User: An exposed asparagine, flanked by glutamates, marks this site on a GNAT family N-acetyltransferase from Tumebacillus. How does a 63-residue minibinder meet it?

Target sequence: MAIRTEQITTEEQYGLALEIRMIVFVQEQNVPSEIEVDEYENEAIHVLAYDEAGRPVATGRIRPYTDGAGKMERIAVRKEGRGKGYGAAIMHKLEEIGREQGFVKFILEAQTHAETFYEKLGYANISDEPFLDAGIWHVRMVKQA

Starting binder: MTFEEKVEEFRRRYRALREKYPARFDPQLKREQMEMVFEFWAENGLDEEQQRVIRRRVYKDFN

Predicted complex (target, then binder):
Amino acid sequence: MAIRTEQITTEEQYGLALEIRMIVFVQEQNVPSEIEVDEYENEAIHVLAYDEAGRPVATGRIRPYTDGAGKMERIAVRKEGRGKGYGAAIMHKLEEIGREQGFVKFILEAQTHAETFYEKLGYANISDEPFLDAGIWHVRMVKQA
Amino acid sequence: MTFEEKVEEFRRRYRALREKYPARFDPQLKREQMEMVFEFWAENGLDEEQQRVIRRRVYKDFN
């Protein structure tokens, strides 16, 4: 069965996505909670992925960026869902939405340990050097839509 | 327009969308909001920091 993904259309669904982000970014990665929810929440399109029992296990968002790009952000998979394709499913759903929105390319800032994951999805590192963001090293990666 | 006038024009356009689509996560709202955002940035020649300021000032009023 294909992994179930959906665009968030309700406040309840958004709350589920925020819960996943709090667990993954704030609790596991020690991102300060005051910067996890930001000014882009309102304009971004958010998605959820569910396990076979119907439990939300992954989320991500896409928003308008510069130069006709959509920026992929807040890609998070709960620990118990890792290694089972949920991250790829989230990325595929966001890319589908981004094409529907007319974005000509997708851009993201990957934690360096996740670079290979995005490379397997067709993203290319365009950074000359890694950069530090919220205490974690990142690279910028791009894929044509 | 001055920067402050641009902030108020963005607020006016976004308010109109929210009145047309009251549900915050309505897919039609999101579609039209993204189109409006791209158009507004292009019309006004705003850099990333100016865009960030407008987002912060305007979106807080609707959450």

Reply: Every structure and outcome here is computed, with nothing measured in a lab. The asparagine, target N42, sits in a loop touched by all three binder helices. The binder's second helix also covers a hydrophobic patch, while its third faces the glutamates. Residues are the binder's unless marked as the target's. Each step is compared with the reference, the best design so far, initially the starting binder.

User: Step 1 is F38W+E48L. In helix 2, F38 rests against target P64, G68 and F103; in helix 3, E48 hydrogen-bonds to target Y65. Predicted gain, loss or no change?

Reply: A large loss, with no reliable placement of the binder. Tryptophan may be too bulky for the patch, and leucine's side chain cannot hydrogen-bond.

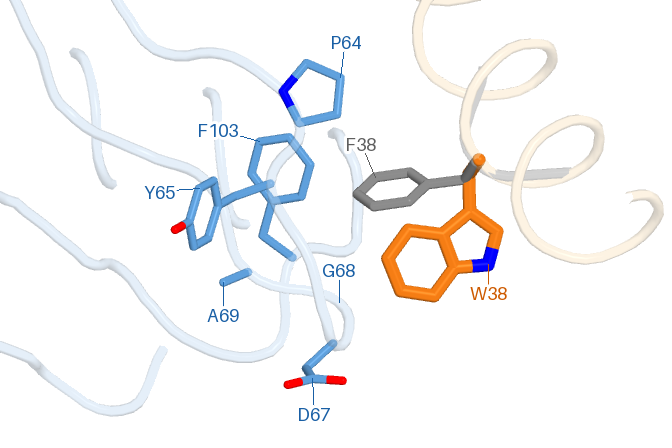
F38W overlaid on the reference pose, with the old side chain gray, the new one orange, and target residues including P64, G68 and F103 blue. Only one of the repeated predictions is pictured each time, with dashes for its possible hydrogen bonds; only those that persist from model to model count as bonds in the text.

User: Step 2 is F25W+R31H. Loop residue F25 nestles against target I8 through E11 and target Y14; R31 grazes target Q101. Is the variant predicted to bind more strongly?

Reply: No, it appears to bind far more weakly, and its pose is uncertain. The larger ring may not fit, though R31H could contribute.

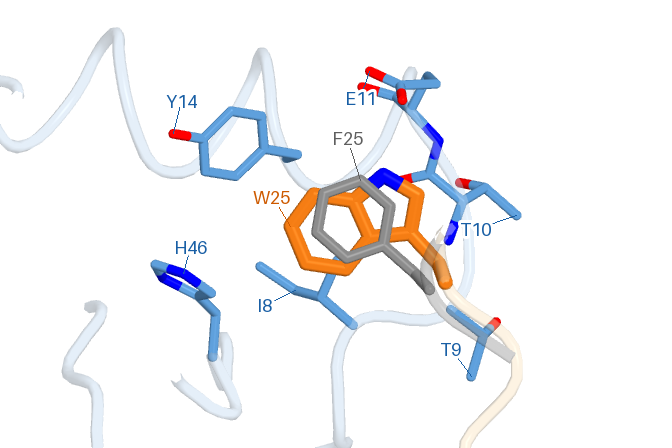
F25W overlaid on the reference pose, near target I8, T9 and Y14.

User: Step 3 is K6Q+M34I+E39A. Only M34 makes steady contact, with target A44, I45, P64, Q101 and F103. Is this expected to make a weaker binder?

Reply: Yes, much weaker, with no dependable pose. Branched isoleucine might fit differently from flexible methionine, but the three mutations cannot be separated.

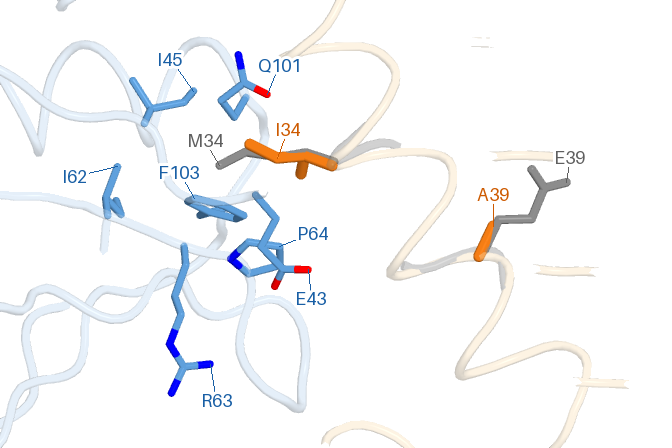
M34I and E39A overlaid on the reference pose, with target I45, P64 and F103.

User: Step 4 is Y59A+N63I. In helix 3, Y59 lies against target N42 and hydrogen-bonds to target E43; terminal N63 brushes target N42. Would the variant be predicted to outcompete the reference?

Reply: No, plausibly it would lose badly. No convincing complex emerges, perhaps because alanine lacks both tyrosine's ring and its hydroxyl.

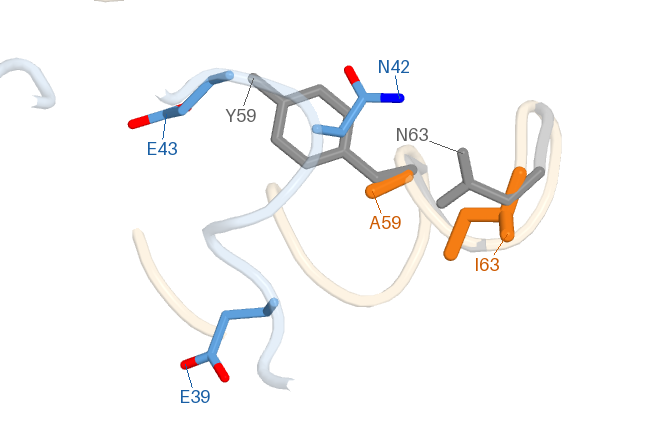
Y59A and N63I overlaid on the reference pose, with target N42 and E43.

User: Step 5 is M34I+F38Y+R55M. M34 and F38 share the hydrophobic patch; R55 forms a salt bridge with target E43, close to the like-charged target R63. Is the prediction a gain, a loss or no change?

Reply: A loss, with the pose unresolved. Removing the salt bridge or pushing a hydroxyl into the patch could be responsible.

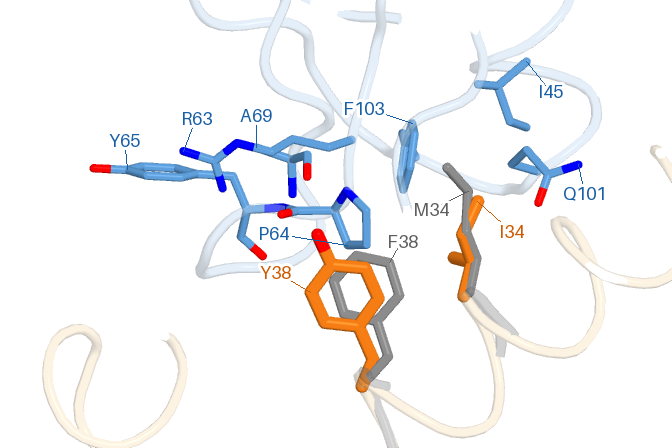
M34I and F38Y overlaid on the reference pose, near target I45, P64 and F103.

User: Step 6 is R24M+F25H+E48K. R24 pairs with target E11, F25 covers the target loop around T9, and E48 bonds to target Y65. Is stronger binding predicted?

Reply: No, it looks far weaker, and no pose is trustworthy. Likely costs include the missing charge pair and a more polar ring at 25; the charge reversal at 48 may add to them.

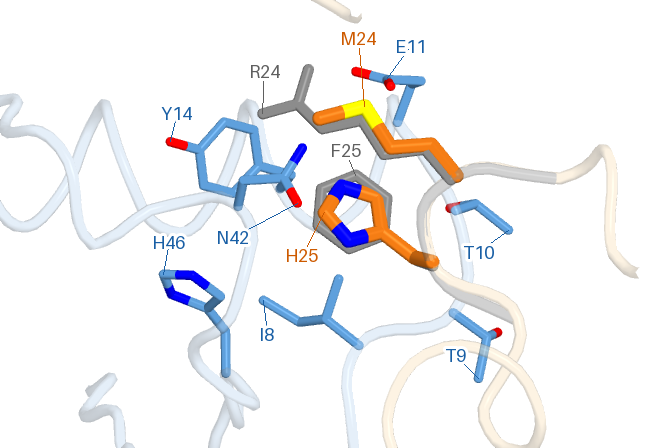
F25H and R24M overlaid on the reference pose, near target T9, E11 and Y14.

User: Step 7 is R18K+Y59Q. R18, in helix 1, skims target N42, while Y59 contacts target N42 and E43. Does this weaken predicted binding?

Reply: Yes, greatly. The binder cannot be placed with confidence; possibly glutamine offers hydrogen bonding without replacing the ring's broad surface.

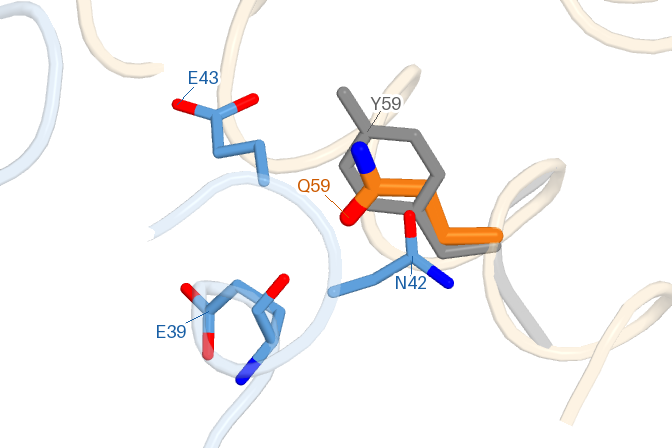
Y59Q overlaid on the reference pose, near target N42 and E43.

User: Step 8 is R56H+Y59M. R56 leans on target E39, a helical turn from where Y59 meets target E43. Would this be expected to outcompete the reference?

Reply: No, plausibly it would lose. Its contacts are uncertain, but methionine lacks the hydroxyl, and mostly neutral histidine may offer the acidic loop little.

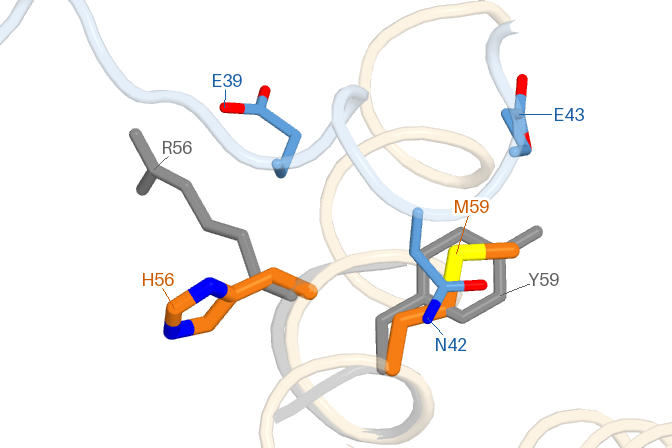
Y59M and R56H overlaid on the reference pose, near target E39, N42 and E43.

User: Step 9 is E35R+R56Y. E35, in helix 2, has no lasting target contact; R56 touches target E39. Computed gain, loss or no change?

Reply: A large gain, making this the reference. Y56 still lies against target E39, V37 picks up target E43, and R55 leaves target E39. R35 makes no steady contact, though swapping negative charge for positive may suit an acidic site. Neither mutation can take sole credit.

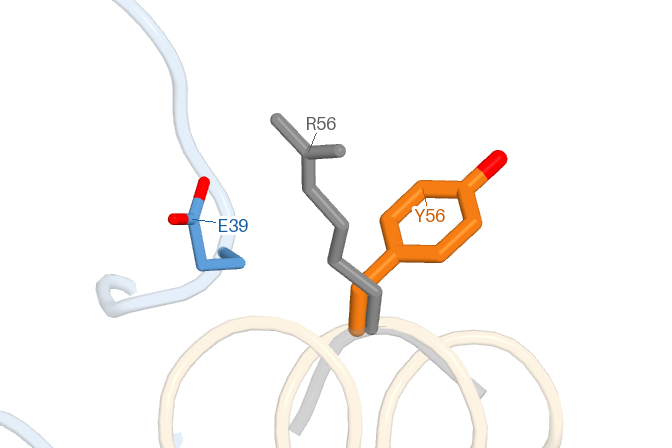
R56Y beside target E39.

User: Step 10 is A23N+M34I+Y56R. Loop residue A23 has no regular partner, M34 sits on the hydrophobic patch, and Y56 meets target E39. Is this predicted to bind more strongly?

Reply: Yes, it appears to, and it becomes the reference. N23 hydrogen-bonds to the backbone of target T9, I34 covers target I45, P64, Q101 and F103, and the restored R56 forms a salt bridge with target E39. These polar links may outweigh E48 losing its bond to target Y65. Isoleucine at 34 is evidently tolerated in this setting.

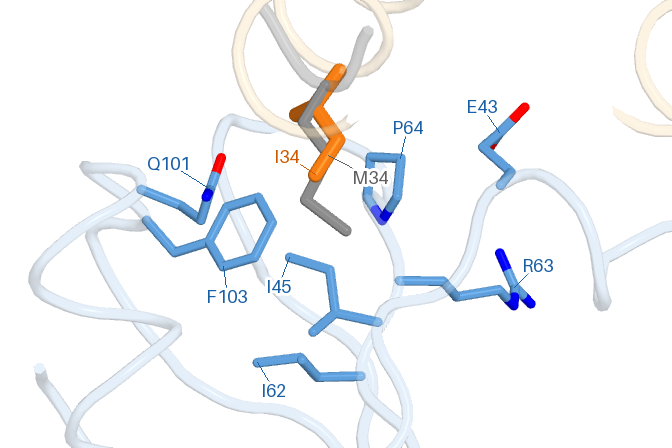
M34I among target I45, P64, Q101 and F103.

User: Step 11 is R24M+F25M. R24 pairs with target E11, and F25 lies along the same target loop. Does this make a weaker binder in the prediction?

Reply: Yes, far weaker. M24 shifts to target N42, while M25 keeps most of the ring's neighbours and adds target H46. Neither holds target E11, which may explain the drop.

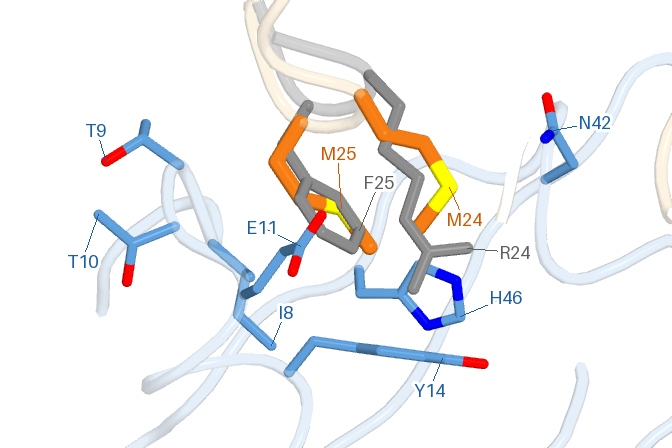
F25M and R24M with target E11, Y14, N42 and H46.

User: Step 12 is K30R+Y59V. K30, in helix 2, bonds to the backbone of target N42 and A44; Y59 bonds to target E43. Would the modelled variant outcompete the reference?

Reply: No, plausibly it would lose heavily. R30 keeps those backbone bonds, but V59 hardly reaches the target, and Y14 and Q33 lose their bonds to target N42. The missing tyrosine seems the likelier cause.

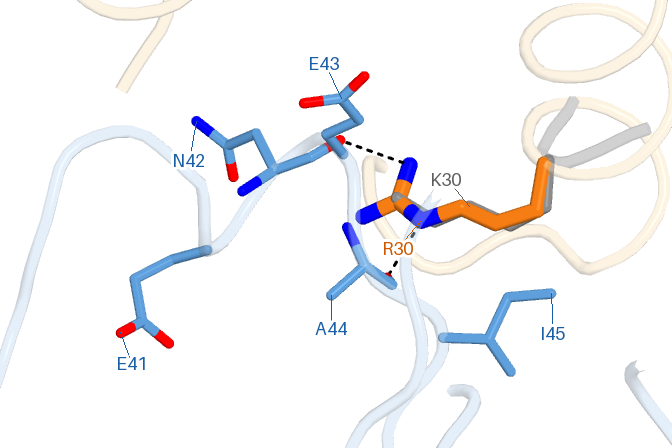
K30R beside target N42, E43, A44 and I45.

User: Step 13 is V37A+R56Y. V37, in helix 2, touches target E43, and R56 pairs with target E39. Predicted gain, loss or no change?

Reply: A large loss. A37 only grazes target E43; Y56 stays against target E39, but the salt bridges from 52 and 56 disappear. Since R56Y was part of an earlier gain, the shorter side chain at 37 or the changed background may matter.

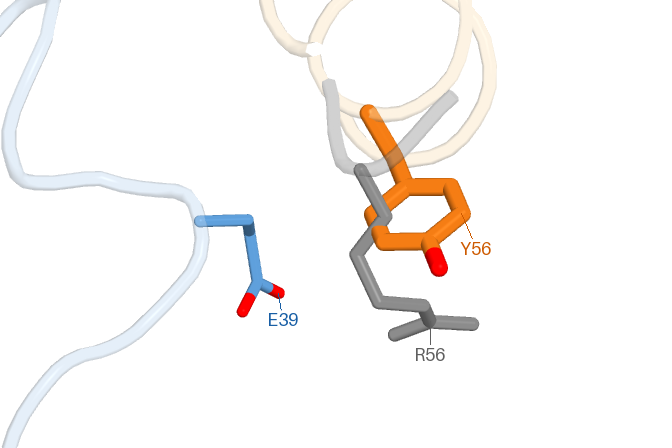
R56Y next to target E39.

User: Step 14 is K6Q+K60P. These lysines, in helices 1 and 3, make no steady target contact. Is the variant predicted to bind more strongly?

Reply: Yes, it appears to, and both mutations enter the reference. Neither new residue engages the target, so the contacts do not explain the gain.

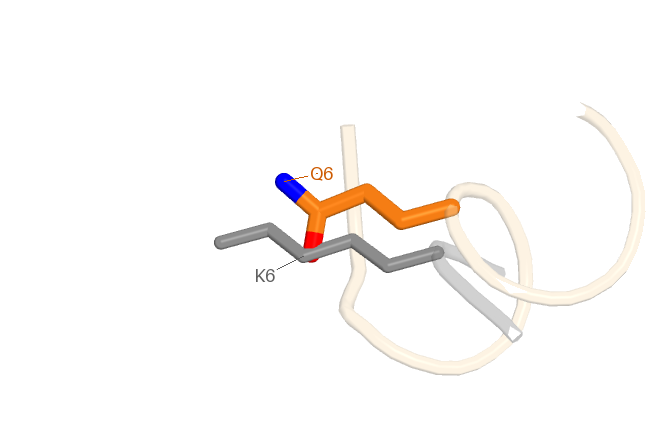
K6Q, with no target residue close enough to be drawn.

User: Step 15 is Y14L+V37K+R52N. The binder's Y14 bonds to target N42, V37 touches target E43, and R52 lies across target E39 and Y40. Is a weaker binder expected?

Reply: Yes, much weaker. K37 gains a salt bridge with target E43, but L14 loses contact, N52 scarcely reaches target Y40, and Q33 lets go of target N42 and E43. The new charge pair probably cannot offset all that.

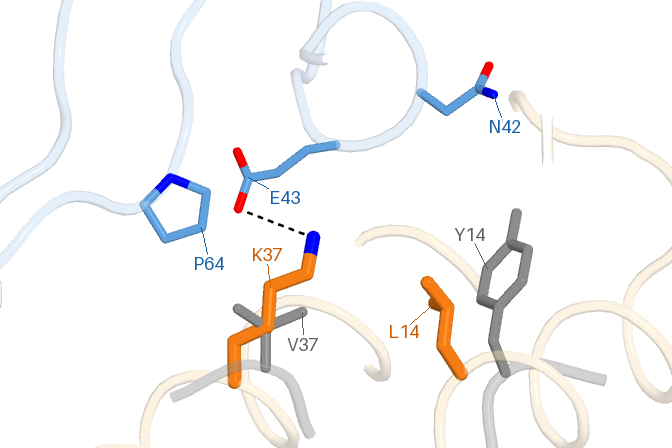
V37K and Y14L with target N42, E43 and P64.

User: Step 16 is Q33D+W41H+Y59Q. Q33 bonds to target N42, W41 brushes target E43, and Y59 contacts both. Would this be predicted to outcompete the reference?

Reply: No, plausibly it would lose. Q59 bonds to target N42, but D33 keeps only faint contact and H41 none that lasts. Aspartate is shorter than glutamine and may be repelled by target E43, compounding the loss of the ring at 59.

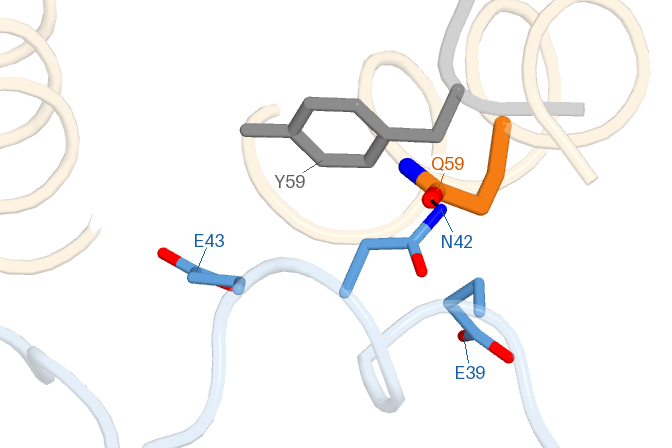
Y59Q beside target E39, N42 and E43.

User: Step 17 is P27S+R56I+Y59F. P27 rests on target T9, R56 pairs with target E39, and Y59 bonds to target E43. Computed gain, loss or no change?

Reply: A large loss. S27 finds a hydrogen bond to target Q7, but I56 gives up the salt bridge, and F59 keeps the ring contacts without the hydrogen bond. Loosening the hold on both glutamates is a likely cause.

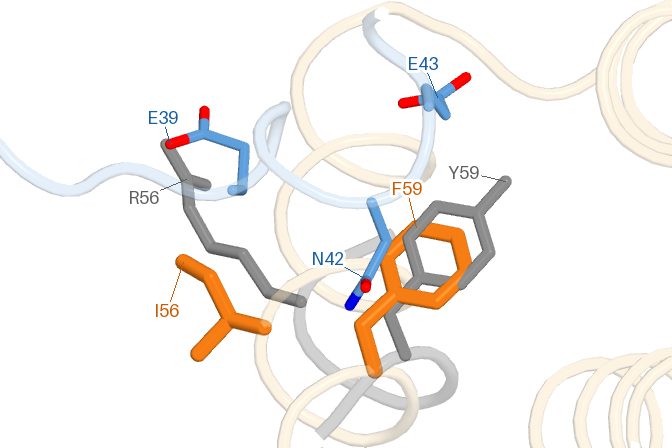
Y59F and R56I with target E39, N42 and E43.

User: Step 18 is E48Y+R56N. E48 now just skims target Y40 and Y65, while R56 pairs with target E39. Is stronger binding predicted?

Reply: No, it appears far weaker. Y48 settles against target Y65, and N56 touches target E39 without a charge to pair. The lost salt bridge may matter, although E48Y could share the blame.

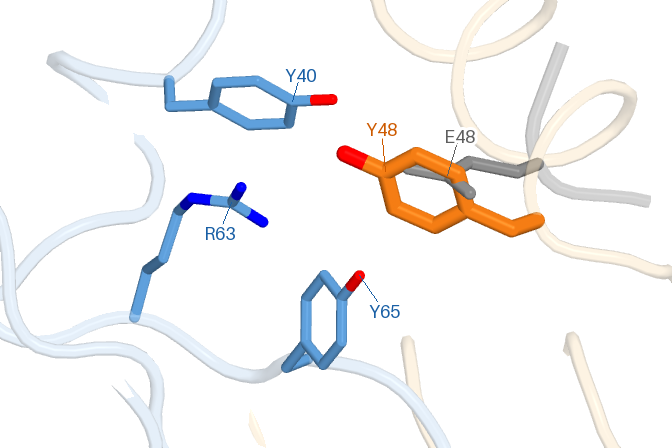
E48Y near target Y40, R63 and Y65.

User: Step 19 is Y14S+R24H+Y59N. The old residues make polar links to target N42, E11 and E43, respectively. Does this weaken predicted binding?

Reply: Yes, greatly. S14 and H24 lose steady contact, and N59 bonds to target N42 while Q33 stops doing so. The shorter side chains probably cannot reach the original partners.

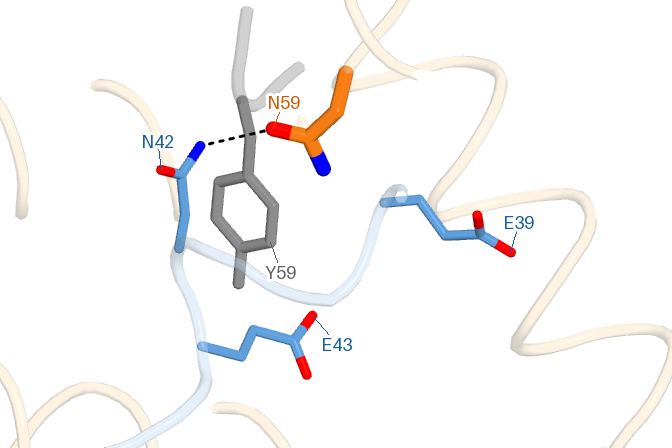
Y59N beside target E39, N42 and E43.

User: Which design comes out best?

Reply: The reference from step 14, carrying K6Q+A23N+M34I+E35R+K60P. It has a confidently modelled interface and is predicted to bind far better than the start.

Final binder: MTFEEQVEEFRRRYRALREKYPNRFDPQLKREQIRMVFEFWAENGLDEEQQRVIRRRVYPDFN

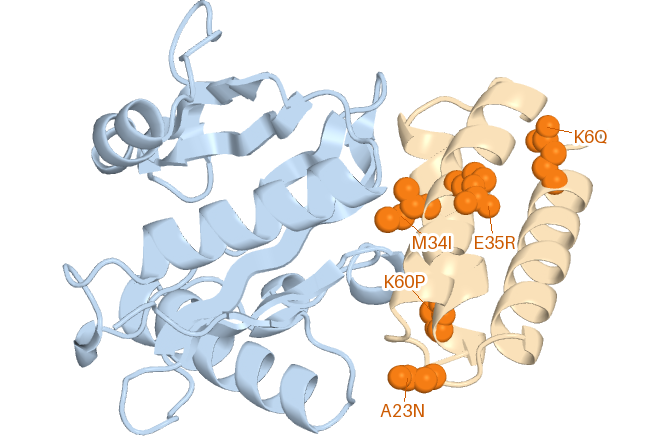
The final complex, with the target pale blue, the binder pale orange, and side chains that differ from the start as orange spheres.

User: What does this target want from a binder?

Reply: The predictions favor three areas of contact, though mutations always come in groups, so each position's role is inferred. Along the target loop from I8 to E11, they favor phenylalanine at 25, arginine at 24 for the salt bridge, and asparagine at 23 to reach the backbone. On the patch around target P64 and F103, they favor hydrophobic side chains: isoleucine or methionine at 34, and phenylalanine at 38.

Around target N42, they favor hydrogen bonds from Y14, K30 and Q33, with V37 and arginines at 52, 55 and 56 lining the neighbouring glutamates, although tyrosine at 56 can work in some settings. Position 59 appears to need tyrosine's ring and hydroxyl, as every variant replacing it fares worse. The predictions argue against shortening these polar side chains, stripping positive charge from opposite the glutamates, or swapping either phenylalanine for a larger or more polar ring.